# Fitting a minibinder to an HPt domain

How does a small protein grip a surface that is partly greasy and partly charged? That was the problem posed by this site on an HPt domain-containing protein from Rhodobacterales. Its helices and an adjoining loop mix nonpolar side chains, which favor burial, with acidic ones, which are costly to strip of water.

Target sequence: MQQIAVLDIEEKVRLESDRLVELYAQLGETGAQDVVCRAMEELAVRLARIDEAFRTCKLSALHKGAKGLIGIAEQVGMQRLADVARDVCACAEDPDPVALGATMARLQRVGDRSLTAVWDLQDLSV

Starting binder, 88 residues: SVGKGIALEDYEEFKSSREIFYAAKDAGSHFGIIIVKFRLLNQINLALVKYKNEGKPEAVQALIRFRRALKEDSVEEALELFFEDLAQ

Predicted starting complex, target first:
Amino acid sequence: MQQIAVLDIEEKVRLESDRLVELYAQLGETGAQDVVCRAMEELAVRLARIDEAFRTCKLSALHKGAKGLIGIAEQVGMQRLADVARDVCACAEDPDPVALGATMARLQRVGDRSLTAVWDLQDLSV
Amino acid sequence: SVGKGIALEDYEEFKSSREIFYAAKDAGSHFGIIIVKFRLLNQINLALVKYKNEGKPEAVQALIRFRRALKEDSVEEALELFFEDLAQ
């Protein structure tokens, strides 16, 4: 049986199951799916903008984008993504190009894995 | 309505999402493609509720095939399947 700590080394995303149950109880299946899809679309928009700010060396826009991402990630229960976004903010406040580049690569990986995990959880049996 | 009983306004929304997909693909935007995936899934799920309530089984089946392709294949292949399906 694989250890839970090994899964965390791969920077896997954990979506809080209590948040999902609460959404389904309040909104029903269709309403909860709509909220989740809209939230994931917004999350992906934010990540795309952060990527663009980094590629164009717009450090102020990068910092602002990463700061906003913290709140959204925490609201949807993506704590690992929020933690990496905080690291990006720290790197933008005291810039070191090597550290910023490494942290941005981690943000891109964790962002992709977070969105993929939610995508894989979507029910297609309806 | 257009093919399979799909309403014109739903057809136009799907066409708009297709345009956004090709713009994201042409720009090489990884997260842009993910945006379209979630947008399409939401559009499909909302349309399924609508057409099930209206008793339009051909529209329902076309959307189920579209959603399955979206999950199992690429976005591009799913779009091609859906619009070809409507053209028949």

All structures and binding changes here were computational predictions, not observations. The starting binder met the target through its second and third helices. Each step placed one or two mutations in the template, meaning the best binder up to that point.

Step 1. With glutamine in place of Ile34 and tyrosine in place of Phe38, both on helix 2, the predicted interaction was essentially unaffected. Gln34 gave up the target's Ala44 but hydrogen-bonded to its Asp112 and Thr116, while Tyr38 kept the old ring's contacts and bonded to the target backbone. The new bonds may only have repaid the cost of taking polar groups out of water. Neither mutation was kept.

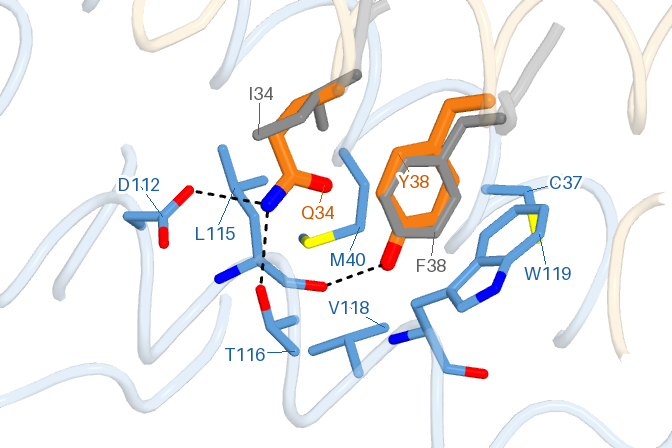
Glutamine in place of Ile34 and tyrosine in place of Phe38 near the target's Asp112, Leu115 and Trp119, with old side chains gray, new ones orange and target residues blue. Each close-up shows one of several predicted models, with close polar atoms joined by dashes; a bond that most other predictions lack is treated as absent in the text.

Step 2. Asparagine in place of Arg67, on helix 3, weakened the modelled interaction. Arginine had rested against the target's Leu124 and hydrogen-bonded to its backbone. Asparagine kept the contact without the bond, and the binder's Lys71 also lost touch with Leu124. A shorter side chain probably supported this loop less well, and the template stood.

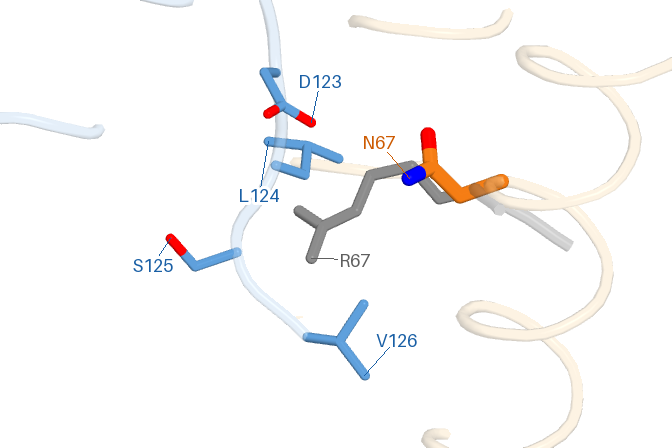
Asparagine in place of Arg67, beside the target's loop from Asp123 to Val126.

Step 3. With isoleucine in place of Leu41, on helix 2, the target was predicted to be engaged far worse than by the template. Leucine had nestled among the target's Cys37, Trp119 and Gln122. The variant could not be placed reliably, so a poor fit for isoleucine's branch near the backbone was only a plausible explanation. Leucine stayed.

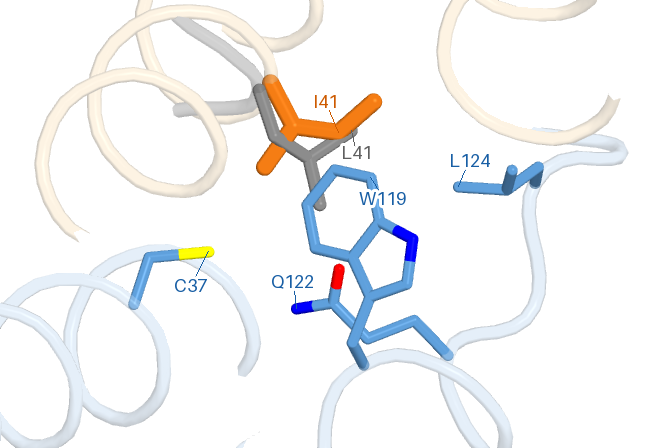
Isoleucine in place of Leu41, with the target's Cys37, Trp119 and Gln122.

Step 4. Had lysine in place of Arg67 been adopted, the target would have been held about equally tightly, by prediction. Like asparagine, lysine touched the target's Leu124 without the backbone bond, suggesting that length or positive charge mattered more than that bond. The template was unchanged.

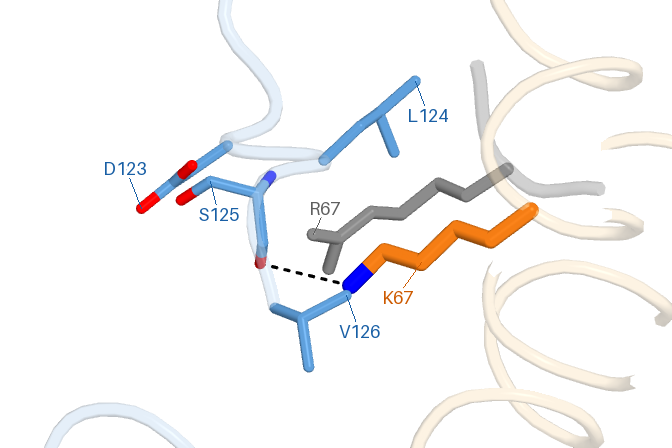
Lysine in place of Arg67, near the target's Asp123 and Leu124.

Step 5. With tryptophan in place of Phe38 and lysine in place of Arg67, the computed interaction benefited greatly. The larger ring retained the target's Cys37, Met40, Val118 and Trp119, left Leu115, and reached Glu41 and Gln122. Lys67 hydrogen-bonded to the backbone of the target's Asp123. Since lysine alone had been neutral, tryptophan probably supplied most of the gain by filling the space between the target's helices. Both mutations entered the template.

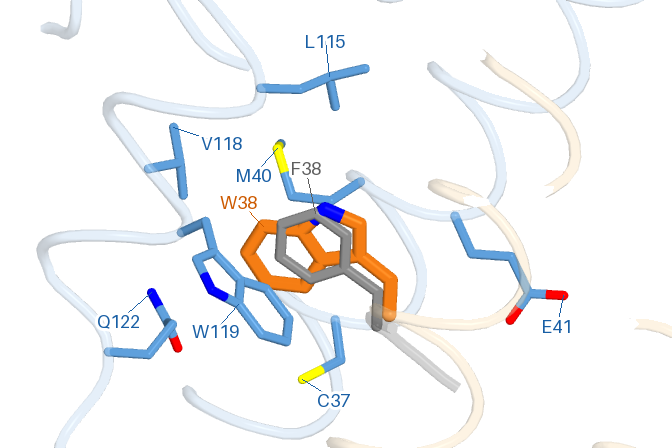
Tryptophan in place of Phe38, among the target's Cys37, Met40, Val118 and Trp119.

Step 6. The thing to know about lysine in place of His30, on helix 2, was that it weakened predicted binding. Histidine had hydrogen-bonded to the target's Asp112, which lysine only grazed, and the binder's Phe31 lost contact with the target's Asp51 and Gly111. A flexible positive charge apparently did not replace the histidine bond in this setting. His30 remained.

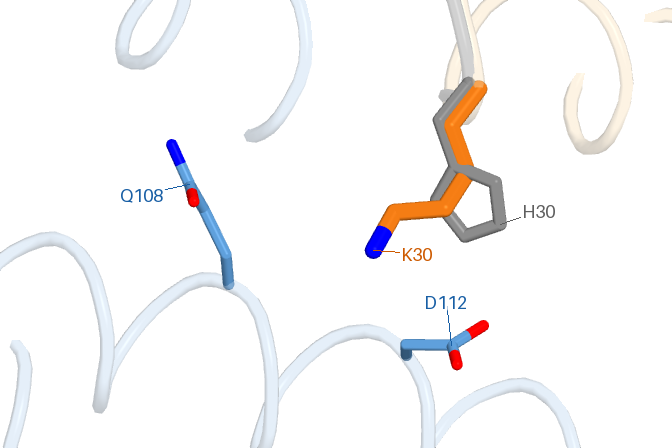
Lysine in place of His30, with the target's Gln108 and Asp112.

Step 7. With methionine in place of Arg68, on helix 3, the target was engaged about as well as before in the model. Both side chains merely brushed the target's Leu124, so this peripheral position seemed to offer little to either chemistry. The mutation was set aside.

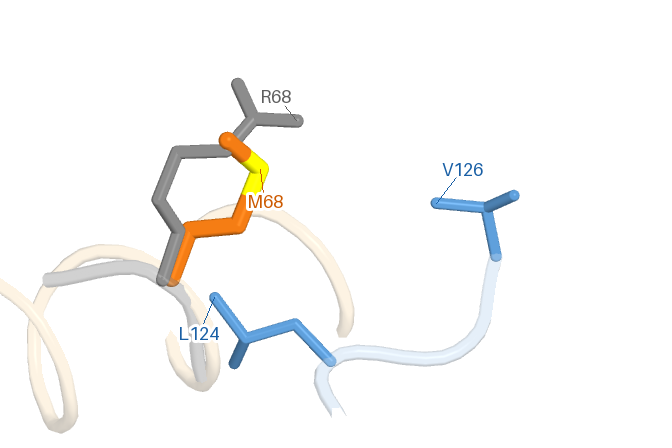
Methionine in place of Arg68, near the target's Leu124 and Val126.

Step 8. Leucine in place of Lys37, on helix 2, was expected to hold the target far more weakly. Both residues lay against the target's Trp119, so the contacts did not explain the drop. Losing a positive charge near an acidic surface was one possible cause. The template kept lysine.

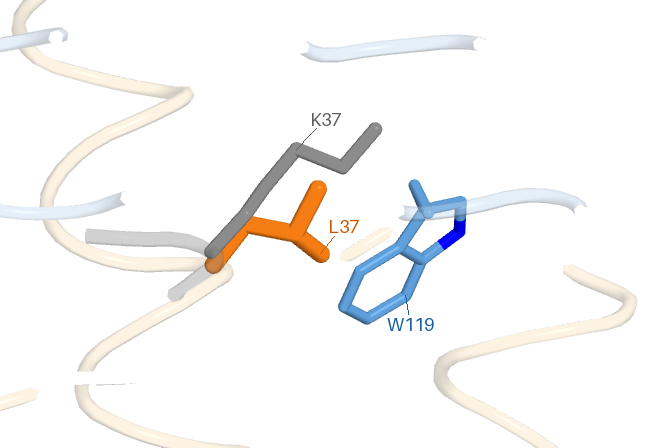
Leucine in place of Lys37, beside the target's Trp119.

Step 9. The predicted interaction benefited from phenylalanine in place of Lys71, on helix 3. Lysine had hydrogen-bonded to the target backbone at Trp119 and Gln122 while touching Trp119 and Leu124. Phenylalanine gave up those bonds and packed against all of these residues. Burying a rigid, nonpolar ring was apparently worth more here, and it joined the template.

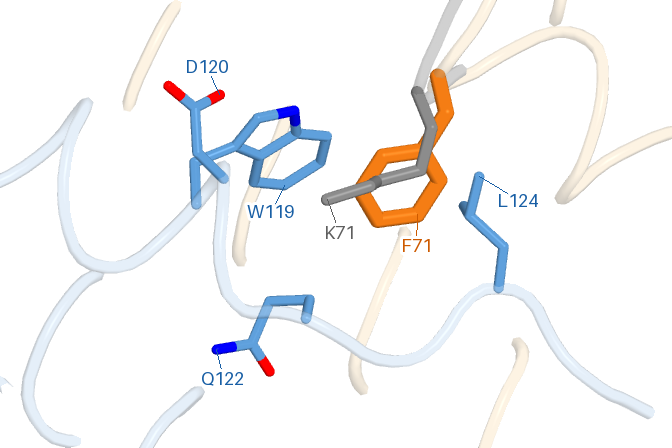
Phenylalanine in place of Lys71, with the target's Trp119, Gln122 and Leu124.

Step 10. Asparagine in place of Trp38 sharply weakened the modelled interaction. No dependable arrangement of the complex emerged, but a small polar amide presumably could not cover the target's Met40, Val118 and Trp119 as the broad ring had. Tryptophan was retained.

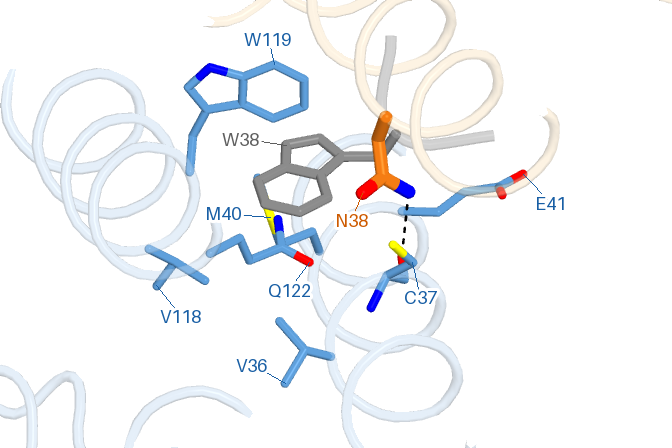
Asparagine in place of Trp38, with the target's Cys37, Met40, Val118 and Trp119.

Step 11. With tyrosine in place of Phe31, on helix 2, predicted engagement roughly matched the template's. The ring still met the target's Leu47, Ala48 and Asp51, though no longer its Gln108, Gly111 or Leu115. The remaining aromatic packing seemed sufficient, but tyrosine was not carried forward.

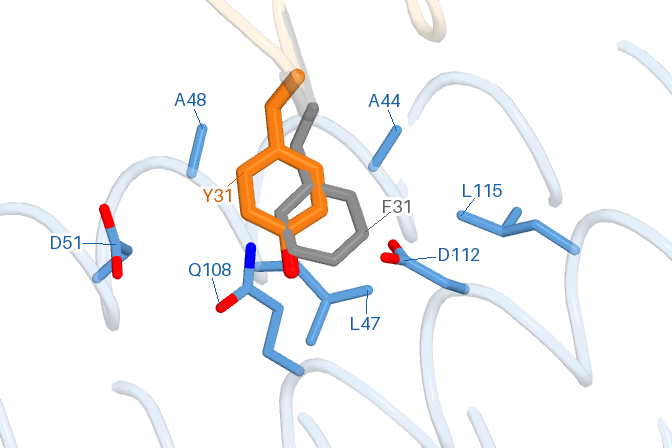
Tyrosine in place of Phe31, near the target's Leu47, Ala48 and Asp51.

Step 12. Had serine in place of Leu41 been adopted, the computed hold on the target would have been far weaker. Serine touched the target's Trp119 and hydrogen-bonded to its Gln122, but lost leucine's packing on Cys37 and Gln122. Together with the isoleucine result, this suggested a need for both nonpolar bulk and leucine's particular shape.

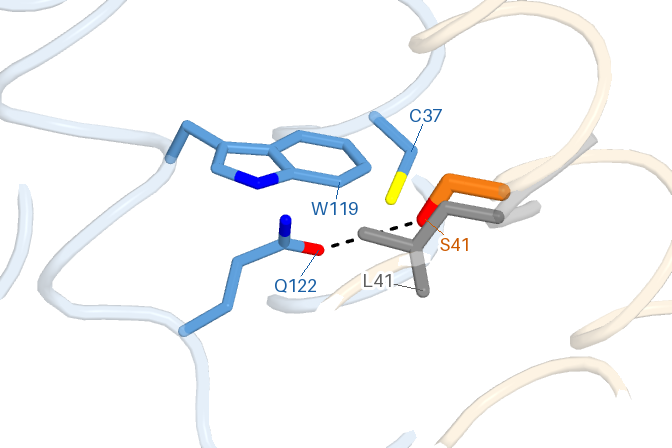
Serine in place of Leu41, with the target's Cys37, Trp119 and Gln122.

Step 13. With alanine in place of Ile35, on helix 2, the modelled interaction benefited. Alanine preserved the contacts with the target's Ala44 and Val45 and dropped the one with its Glu41. It may have eased crowding beside that acid, or helped through its strong preference for helices. This variant became the template.

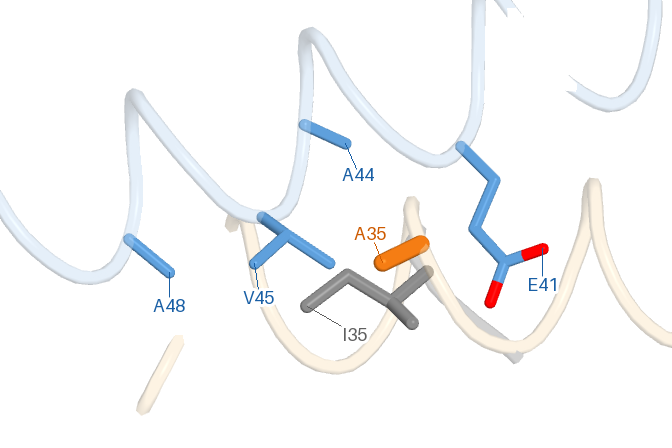
Alanine in place of Ile35, facing the target's Glu41, Ala44 and Val45.

Step 14. Aspartate in place of Phe31 greatly weakened predicted binding. Phenylalanine had bridged the target's helices, from Leu47 and Asp51 across to Asp112 and Leu115. The variant's placement was uncertain, but aspartate likely sacrificed that packing while bringing a negative charge near acids. Phe31 stayed.

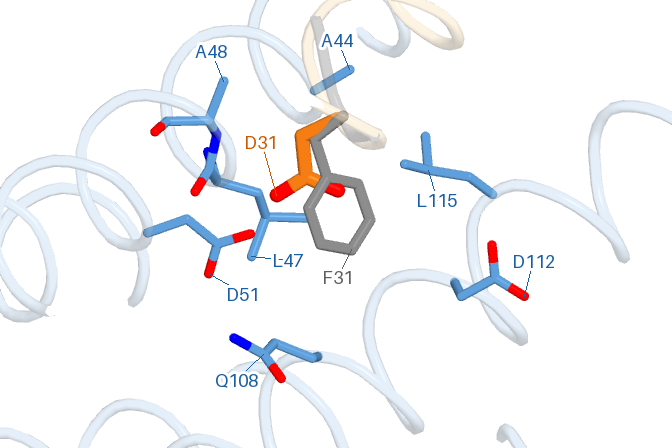
Aspartate in place of Phe31, overlaid on the template's pose near the target's Leu47, Asp51, Asp112 and Leu115.

Step 15. With lysine in place of Arg39, on helix 2, the target was predicted to be engaged about as well as by the template. Lysine still touched the target's Glu41 but lacked arginine's salt bridge. The binder's Asn42 perhaps compensated, trading its hydrogen bond to the target's Asp34 for bonds to Glu41 and the Cys37 backbone. Arginine was kept.

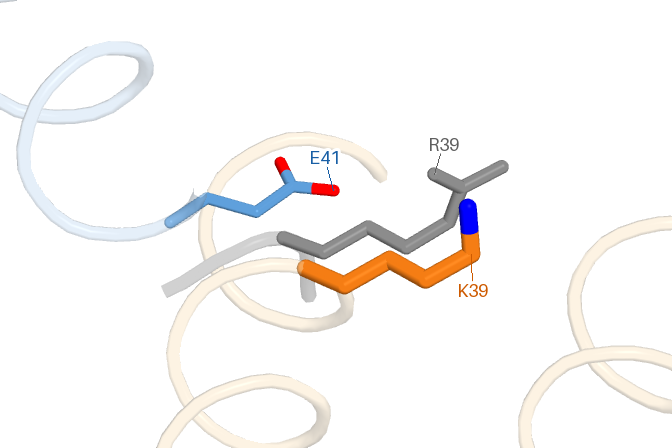
Lysine in place of Arg39, beside the target's Glu41.

Step 16. A binder with lysine in place of both Arg18 and His30 was expected to hold the target about equally tightly. Position 18, on helix 1, made no lasting contact before or after, and Lys30 lost histidine's bond to the target's Asp112. The contacts did not show why this was tolerated when step 6 was not, and both the template and the accompanying mutation differed. Neither change was adopted.

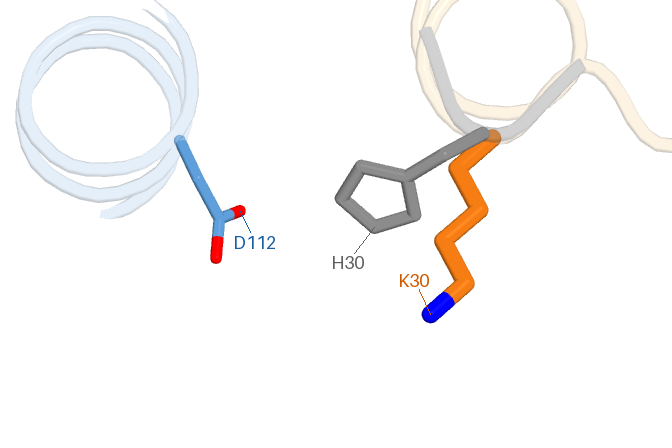
Lysine in place of His30, with the target's Asp112.

The best design was the template from step 13, carrying Ala35, Trp38, Lys67 and Phe71. It was predicted to bind far better than the start, with a confidently modelled interface.

Final sequence: SVGKGIALEDYEEFKSSREIFYAAKDAGSHFGIIAVKWRLLNQINLALVKYKNEGKPEAVQALIRFKRALFEDSVEEALELFFEDLAQ

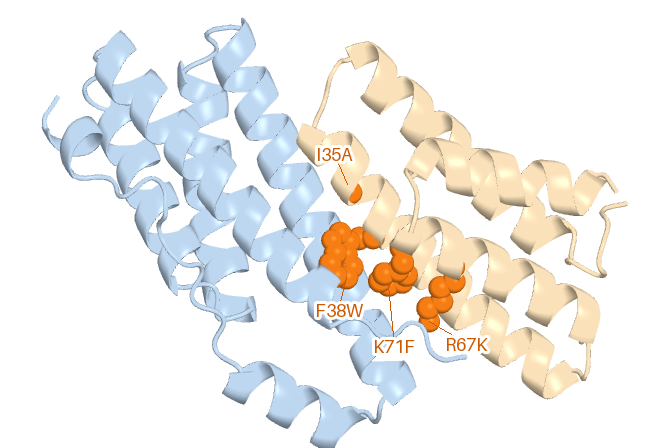
The final complex, with the target pale blue, the binder pale orange and the side chains that differ from the start as orange spheres.

The predictions favored a nonpolar core on the binder's helix 2: an aromatic ring at 31, tryptophan at 38 and leucine specifically at 41, with a small alanine at 35. On helix 3, they favored phenylalanine at 71 against the target's Trp119 and Leu124, and a long, positive side chain at 67 beside the target's loop. Around that core, the binder did well with lysine at 37, arginine or lysine at 39 and, less certainly, histidine at 30. The predictions argued against small polar residues at 31, 38 or 41, isoleucine at 41, leucine at 37 and asparagine at 67. Overall, they rewarded well-fitted packing more than extra hydrogen bonds.